# Side-chain changes in a nanobody against a NifU family protein

An arginine on a helix of the target, a NifU family protein from unclassified Luteitalea, was the hub of the starting interface, contacted by every CDR of the nanobody. All structures were computed, and each effect reported here rests on a prediction about the interface rather than a measurement.

Target sequence: MPSRTAVEGVLTRVRPYLAADGGDIQLVELAGDEVRIRLVGACADCPTSHMTLHVGIERALRRLDPGLRLVQVA

Starting nanobody: QVQLQESGGGLVQAGGSLRLSCAASGSTSSLNEDDWDRQAPGKQRELVATIQKGGSTNYADSVKGRFTISRDNAKNTVYLQMNSLKPEDTAVYYCNASRWSRHILYEEYWGQGTQVTVSS

This is the structural model for those sequences.
């Protein structure tokens, strides 16, 4: 199980791409193999961005630990 | 657009070796990360190995010490060297390439897959 710090490192690499459109991402919880995050700001309600971000962030987490799964929360 | 083509799969006896190749064509210069995934019958697709543009690699526990991912940038080709193969390694192997950008955010590309069958 990767540390919270390692997971935050993955999210930090994504943030510049979110910030360009006024968005951000919060780590809500590490629960077993689930990484729970919340999209906030301008991209929070953009449906095309949600699917793309889910795929990319989950892939980046799985490169850290292949067992991880991403869960977006409200 | 990026197209990925896997090759090198086949039938091999347990304990044997295979080398898979994933040749990329198209707009490849901005790709950041390359992976190999596999999917065995009745199982979910799993990430097996990854290589980042800077050369960093990571592996699933089930293949550590047996599989090696590498890249030849001149040929735009990523390799998976598979040694000490086991029947449990039987699967369709897929390559994946991806990048992040400000406009599109995340792009990924998948190959069609190559079958690896390891007999006992």

Numbering is sequential along each chain and follows no antibody scheme. That arginine, target R63, formed salt bridges with binder E33 and D35, while binder W100 lay against target V14, Y17, L53 and G56. Each mutant was built from, and compared with, the best design so far, termed the incumbent.

## N58I

Binder N58, in CDR2, hydrogen-bonded to the backbone of target R63 and L64. Under N58I, predicted binding was far worse, and the mutant could not be placed reliably. Isoleucine's side chain cannot form those bonds, which may explain the loss.

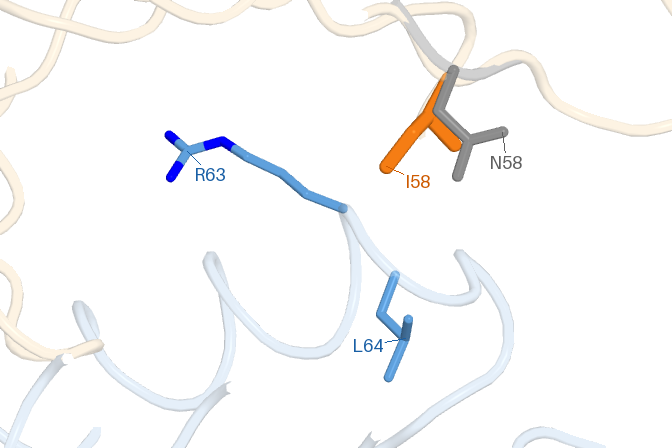
N58I laid onto the earlier pose beside target R63 and L64, with the old side chain gray, the new one orange and target residues blue. Throughout, dashed lines are the polar contacts of just the one model drawn; the text counts only contacts that most of the models share.

## E33H and I104F

Binder E33, in CDR1, paired with target R13 and R63; I104, in CDR3, grazed target T52. Predicted binding moved upward, and this mutant became the incumbent. H33 hydrogen-bonded to R63, while F104 nestled among target L18, D21, G23, A42, C43, S49 and L53. The ring plausibly covered surface that isoleucine had missed, although neither change was tested alone.

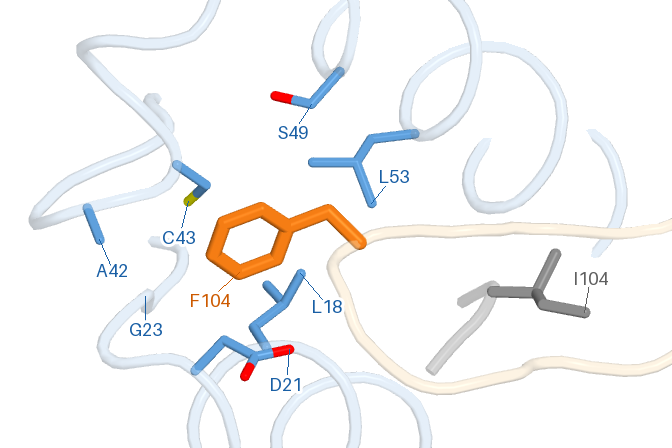
I104F near target L18, D21, S49 and L53, with the old binder laid onto the new pose.

## N96K, S98T and Y106F

In CDR3, N96 skirted target R59 and R63, S98 and Y106 hydrogen-bonded to R63, and Y106 also rested on target V55, G56 and R59. The changes sharply lowered predicted affinity. No dependable pose emerged; a lysine near arginines and the missing tyrosine hydroxyl were both possible causes.

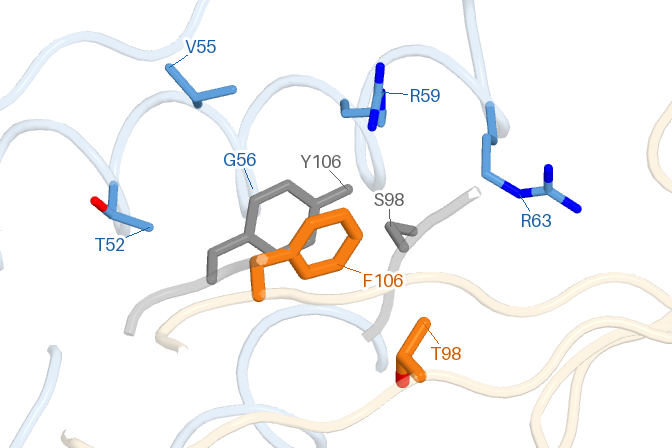
Y106F and S98T with target V55, G56, R59 and R63.

## H33N, F104L and L105E

Binder H33 contacted target R63, F104 occupied the patch around target L18 and L53, and L105 brushed target T52. Under these changes, modelled binding was worse and the pose uncertain. Leucine may have filled the patch less fully than a ring, but its effect was not isolated.

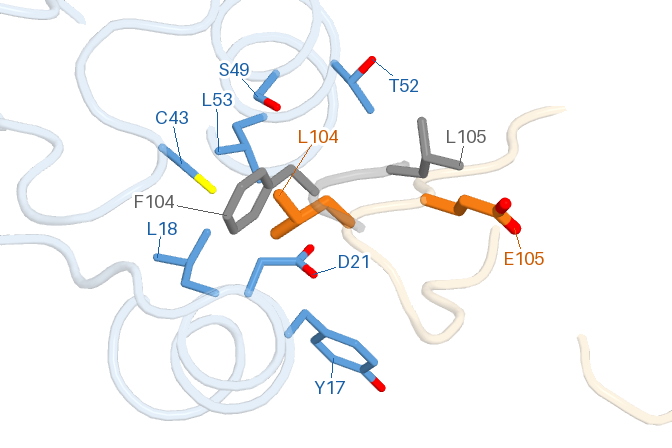
F104L and L105E with target Y17, L18, T52 and L53.

## N32Q, H33N and W100F

In CDR1, N32 scarcely reached target Y17 and H33 bonded to target R63; W100, in CDR3, lay against target V14, Y17, L53, G56 and I57. The predicted direction was upward, and all three changes were carried forward.

The pose shifted. Q32 hydrogen-bonded to the side chain and backbone of target R13, which binder N33 and S98 also engaged. F100 sat against target R13, V14, G56, I57 and A60, with a backbone hydrogen bond to Y17. Binder D35 and D37 lost their salt bridges to target R59, and D37 paired with R63. Glutamine's longer reach and the smaller ring may together have allowed a closer fit around R13.

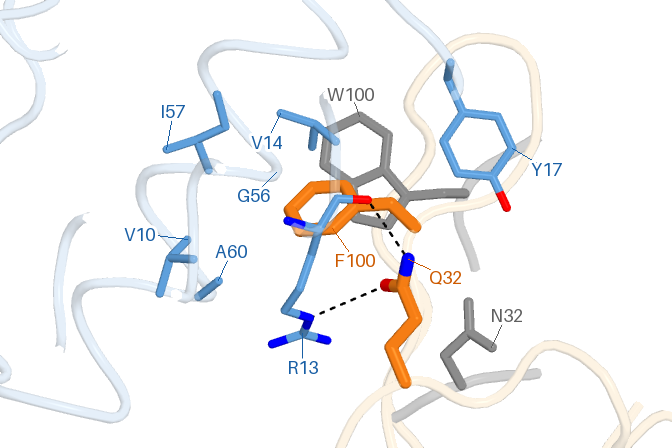
W100F and N32Q with target R13, V14, Y17, I57 and A60.

## F100Y and E108Y

Binder F100 lay between the target helices bearing V14 and I57, and E108, also in CDR3, formed salt bridges with target R59 and R63. The pair lowered predicted affinity. In a shifted pose, Y100 bonded to the backbone of target G56, Y108 leaned on target V55, and Q32 lost its bond to the R13 backbone. Either the lost charge or a hydroxyl in a largely nonpolar groove could have been responsible.

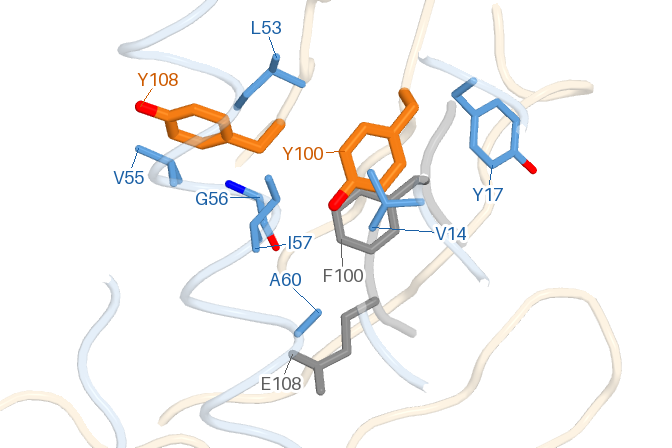
F100Y and E108Y with target V14, Y17, V55 and G56.

## S101Y

Binder S101, in CDR3, made only glancing contact with target Y17. Under S101Y, computed binding was worse. Tyrosine touched Y17 just as lightly, so the contacts did not explain the decline.

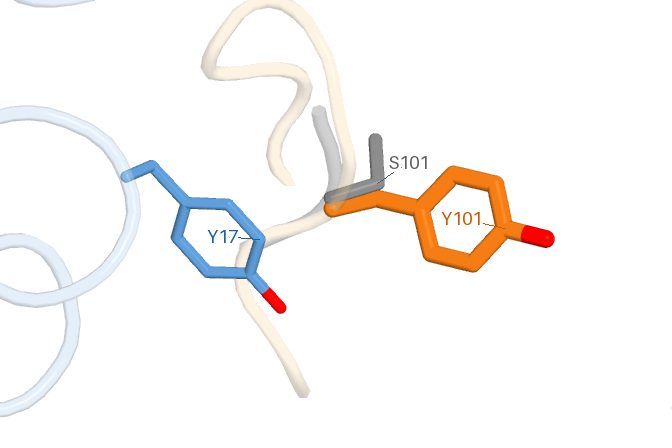
S101Y beside target Y17.

## F104Q

Binder F104 rested on target Y17, L18, S49 and L53. With glutamine there, predicted binding moved downward. Q104 kept only L53, and binder E108 lost its salt bridge to target R63. A flexible polar chain probably covered this leucine-lined patch less well than a ring.

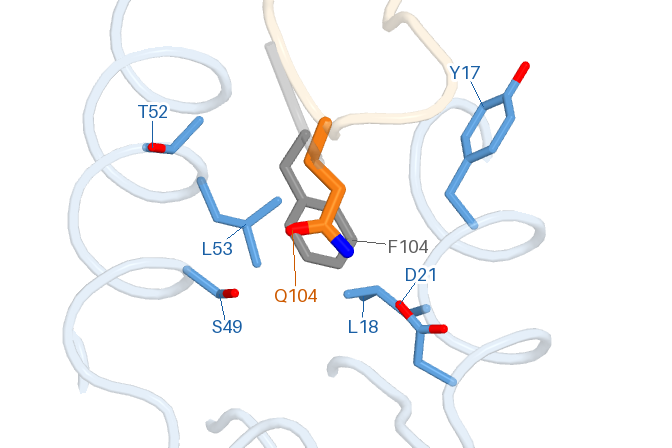
F104Q with target Y17, L18, S49 and L53.

## S98G, F104Y and Y106I

Binder S98 bonded to target R13, F104 covered the target's L18 patch, and Y106 lay along target G56, R59 and A60. Together the changes greatly reduced expected affinity, leaving no trustworthy pose. Losing the serine hydroxyl or the flat ring at 106 may have mattered, but the effects could not be separated.

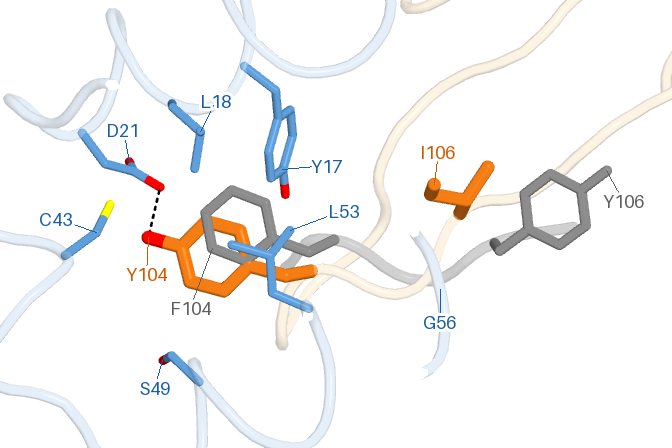
F104Y and Y106I with target Y17, L18, D21, L53 and G56.

## Q32V

Binder Q32 held target R13 through both its backbone and side chain. Under Q32V, predicted binding was far worse, with no reliable placement. Short, nonpolar valine presumably could not replace the amide's reach or hydrogen bonds.

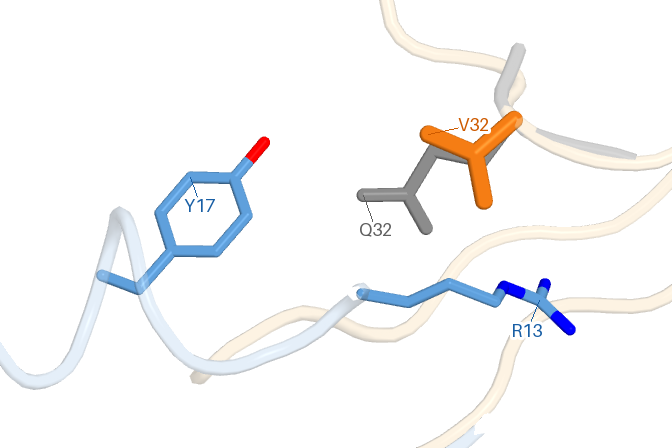
Q32V laid onto the earlier pose, beside target R13 and Y17.

## N96G, S98P and L105M

Binder N96 grazed target R63, S98 bonded to target R13, and L105 rested on target T52. Modelled binding fell steeply. M105 retained T52, but G96 had no stable contact, P98 only brushed R13, and Q32 lost its bond to the R13 backbone. Glycine loosens a backbone and proline constrains it, so the base of CDR3 may have been distorted.

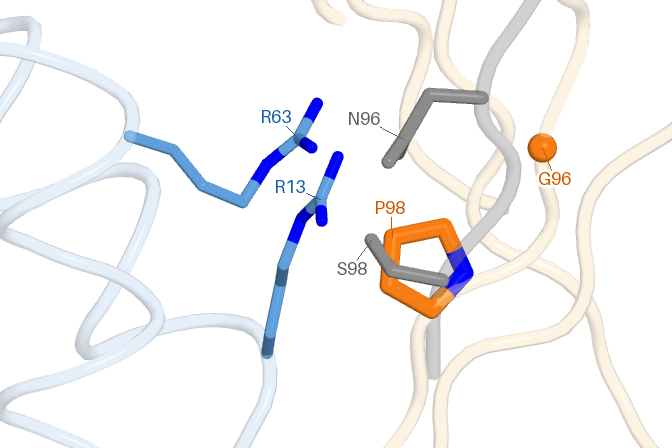
S98P and N96G with target R13 and R63.

## S98G, R102I and Y106L

In CDR3, S98 bonded to target R13, R102 leaned on target Y17, and Y106 covered target G56, R59 and A60. This combination lowered predicted affinity severely and gave no credible pose. It removed a hydroxyl, a charge and a ring from the interface, any of which could have contributed.

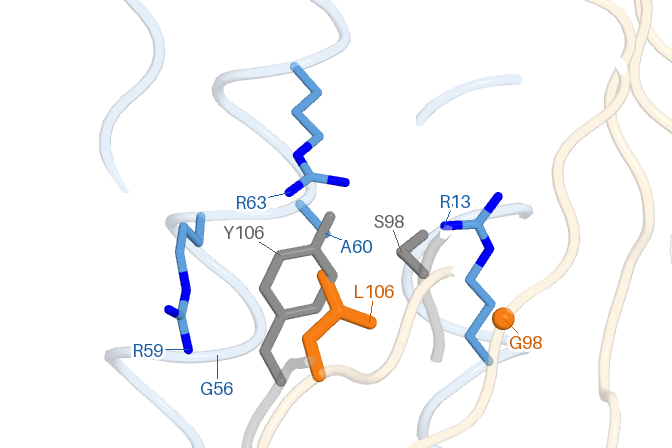
Y106L and S98G with target R13, G56, R59 and A60.

## N96D

Binder N96 lay at the edge of contact with target R63. Under N96D, computed binding was far worse, even though D96 formed a salt bridge with R63. The contacts did not account for this; one possibility is that another carboxylate crowded the binder acids already around that arginine.

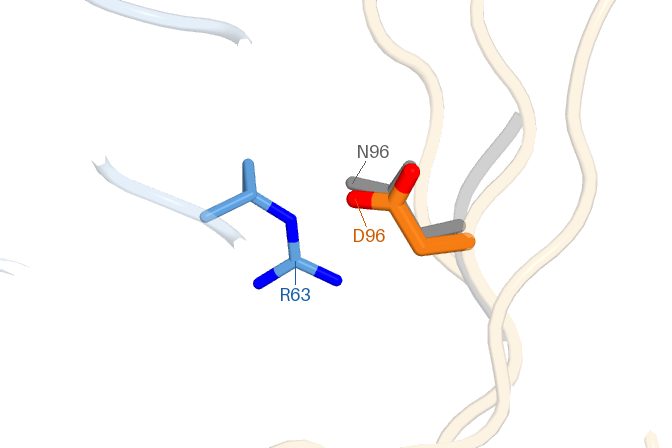
N96D beside target R63.

## Q32W and H103S

Binder Q32 hydrogen-bonded to target R13, while H103, in CDR3, skimmed target T52. The predicted direction was sharply downward, and the pose was unresolved. Loss of the glutamine amide would fit the Q32V result, though H103S may have contributed.

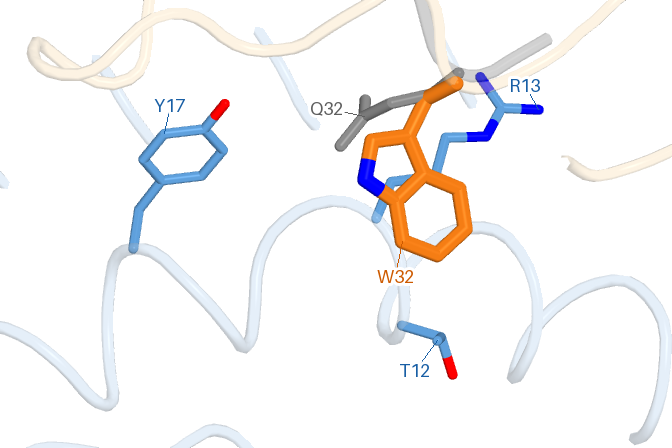
Q32W with target T12, R13 and Y17.

## S101F

Binder S101 only brushed target Y17. Phenylalanine there lowered expected affinity while leaving that contact marginal. As with tyrosine, a ring gained no packing, and the reason for the penalty was unclear.

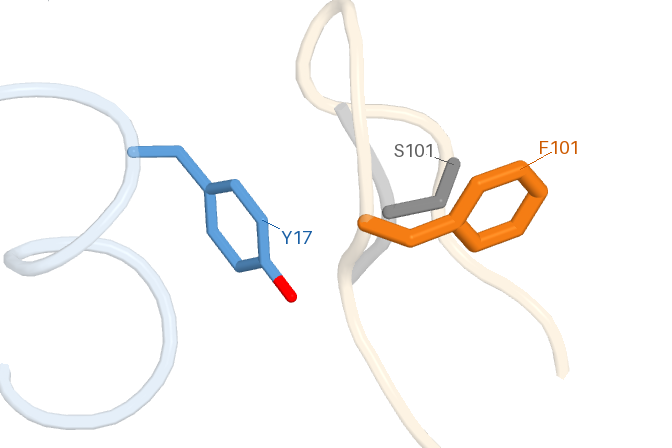
S101F beside target Y17.

## L105E

Binder L105 lay against target T52. Under L105E, predicted binding was better, and this mutant became the incumbent. E105 scarcely touched T52, so no new contact explained the gain. Glutamate may have suited a partly exposed position near an arginine-rich site.

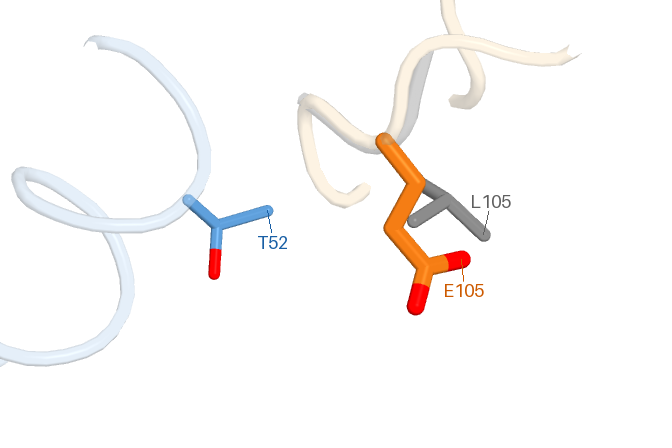
L105E beside target T52.

## S101R, H103E and Y106F

Binder S101 and H103 lightly touched target Y17 and T52, respectively, and Y106 covered target G56, R59 and A60. Computed binding moved downward. In a shifted pose, R101 had no lasting contact, E103 made a backbone hydrogen bond with target D21, and F106 lay on V55 and G56. Binder Q32 lost its hold on target R13, a likely cost that could not be traced to one change.

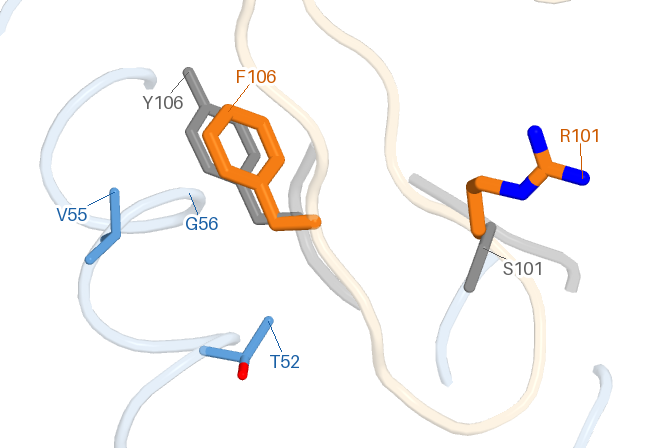
Y106F and S101R near target T52, V55 and G56, with the old binder laid onto the new pose.

## F100Q, S101F and F104H

Binder F100 filled the groove between the target helices, S101 grazed target Y17, and F104 covered the target's L18 patch. The changes cut predicted affinity heavily, and no convincing pose remained. Making both packing residues more polar probably weakened the hydrophobic core, and S101F had already been unfavorable alone.

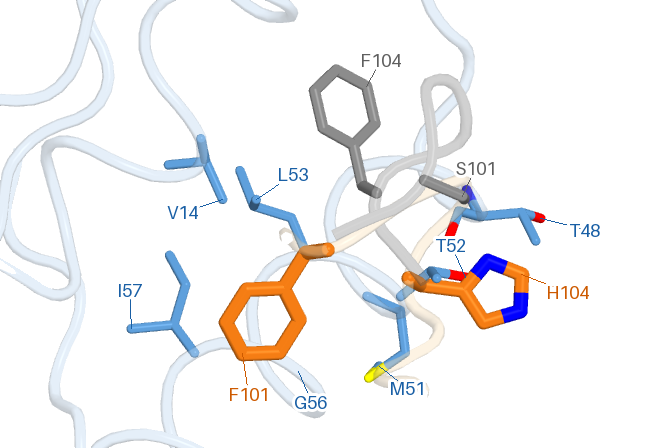
F104H and S101F laid onto the earlier pose, near target V14, T52, L53 and I57.

## L31I, F104Y and E107I

Binder L31 in CDR1 and E107 in CDR3 had no persistent target contact; F104 lay against target Y17, L18, S49 and L53. Under these changes, predicted binding was better, and all were kept. Y104 preserved that packing and added hydrogen bonds to target D21 and the Y17 backbone, while binder Y106 gained a backbone hydrogen bond with target R59. I31 and I107 still made no steady contact. The new hydroxyl was a plausible contributor, though it was never tested alone.

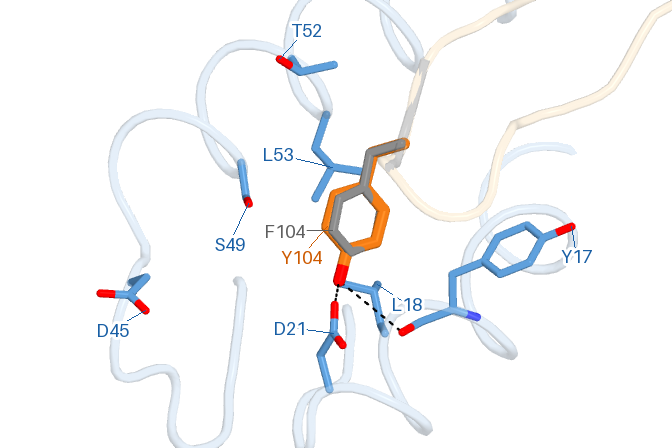
F104Y with target Y17, L18, D21, S49 and L53.

## The resulting design and what the predictions favored

This last mutant was the best overall, with a confidently modelled interface and far better predicted binding than the start. It carried L31I, N32Q, E33N, W100F, I104Y, L105E and E107I.

Final nanobody: QVQLQESGGGLVQAGGSLRLSCAASGSTSSIQNDDWDRQAPGKQRELVATIQKGGSTNYADSVKGRFTISRDNAKNTVYLQMNSLKPEDTAVYYCNASRFSRHYEYIEYWGQGTQVTVSS

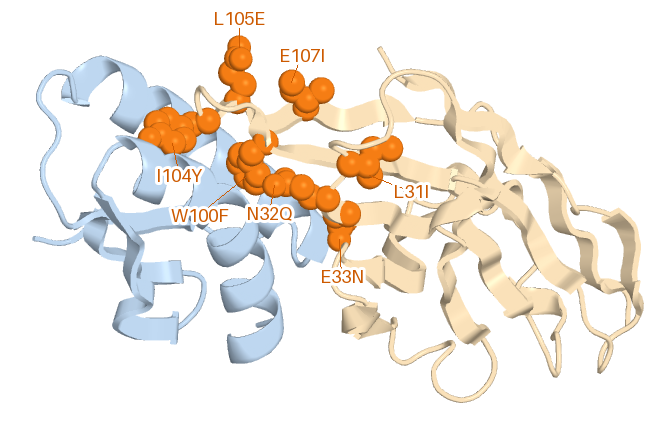
The whole final complex, with the target pale blue, the binder pale orange and side chains that differ from the start as orange spheres.

The predictions favored an aromatic CDR3 core: phenylalanine at 100 between target V14 and I57, tyrosine at 106 along target G56, R59 and A60, and a ring at 104 over target L18 and L53, where tyrosine also reached D21. Polar residues engaged the target's arginines, with binder Q32 and S98 bonding to R13, D35 and D37 pairing with R63, and E108 bridging R59 and R63. Framework L47 and W110 also lay against R63, and glutamate was preferred to leucine at binder position 105.

Single changes argued against isoleucine at binder position 58, valine at 32, glutamine at 104, aromatic residues at 101 and aspartate at 96, despite its salt bridge. Replacing S98, F100, Y106 or E108 was also predicted to be costly, although that evidence came only from combined changes.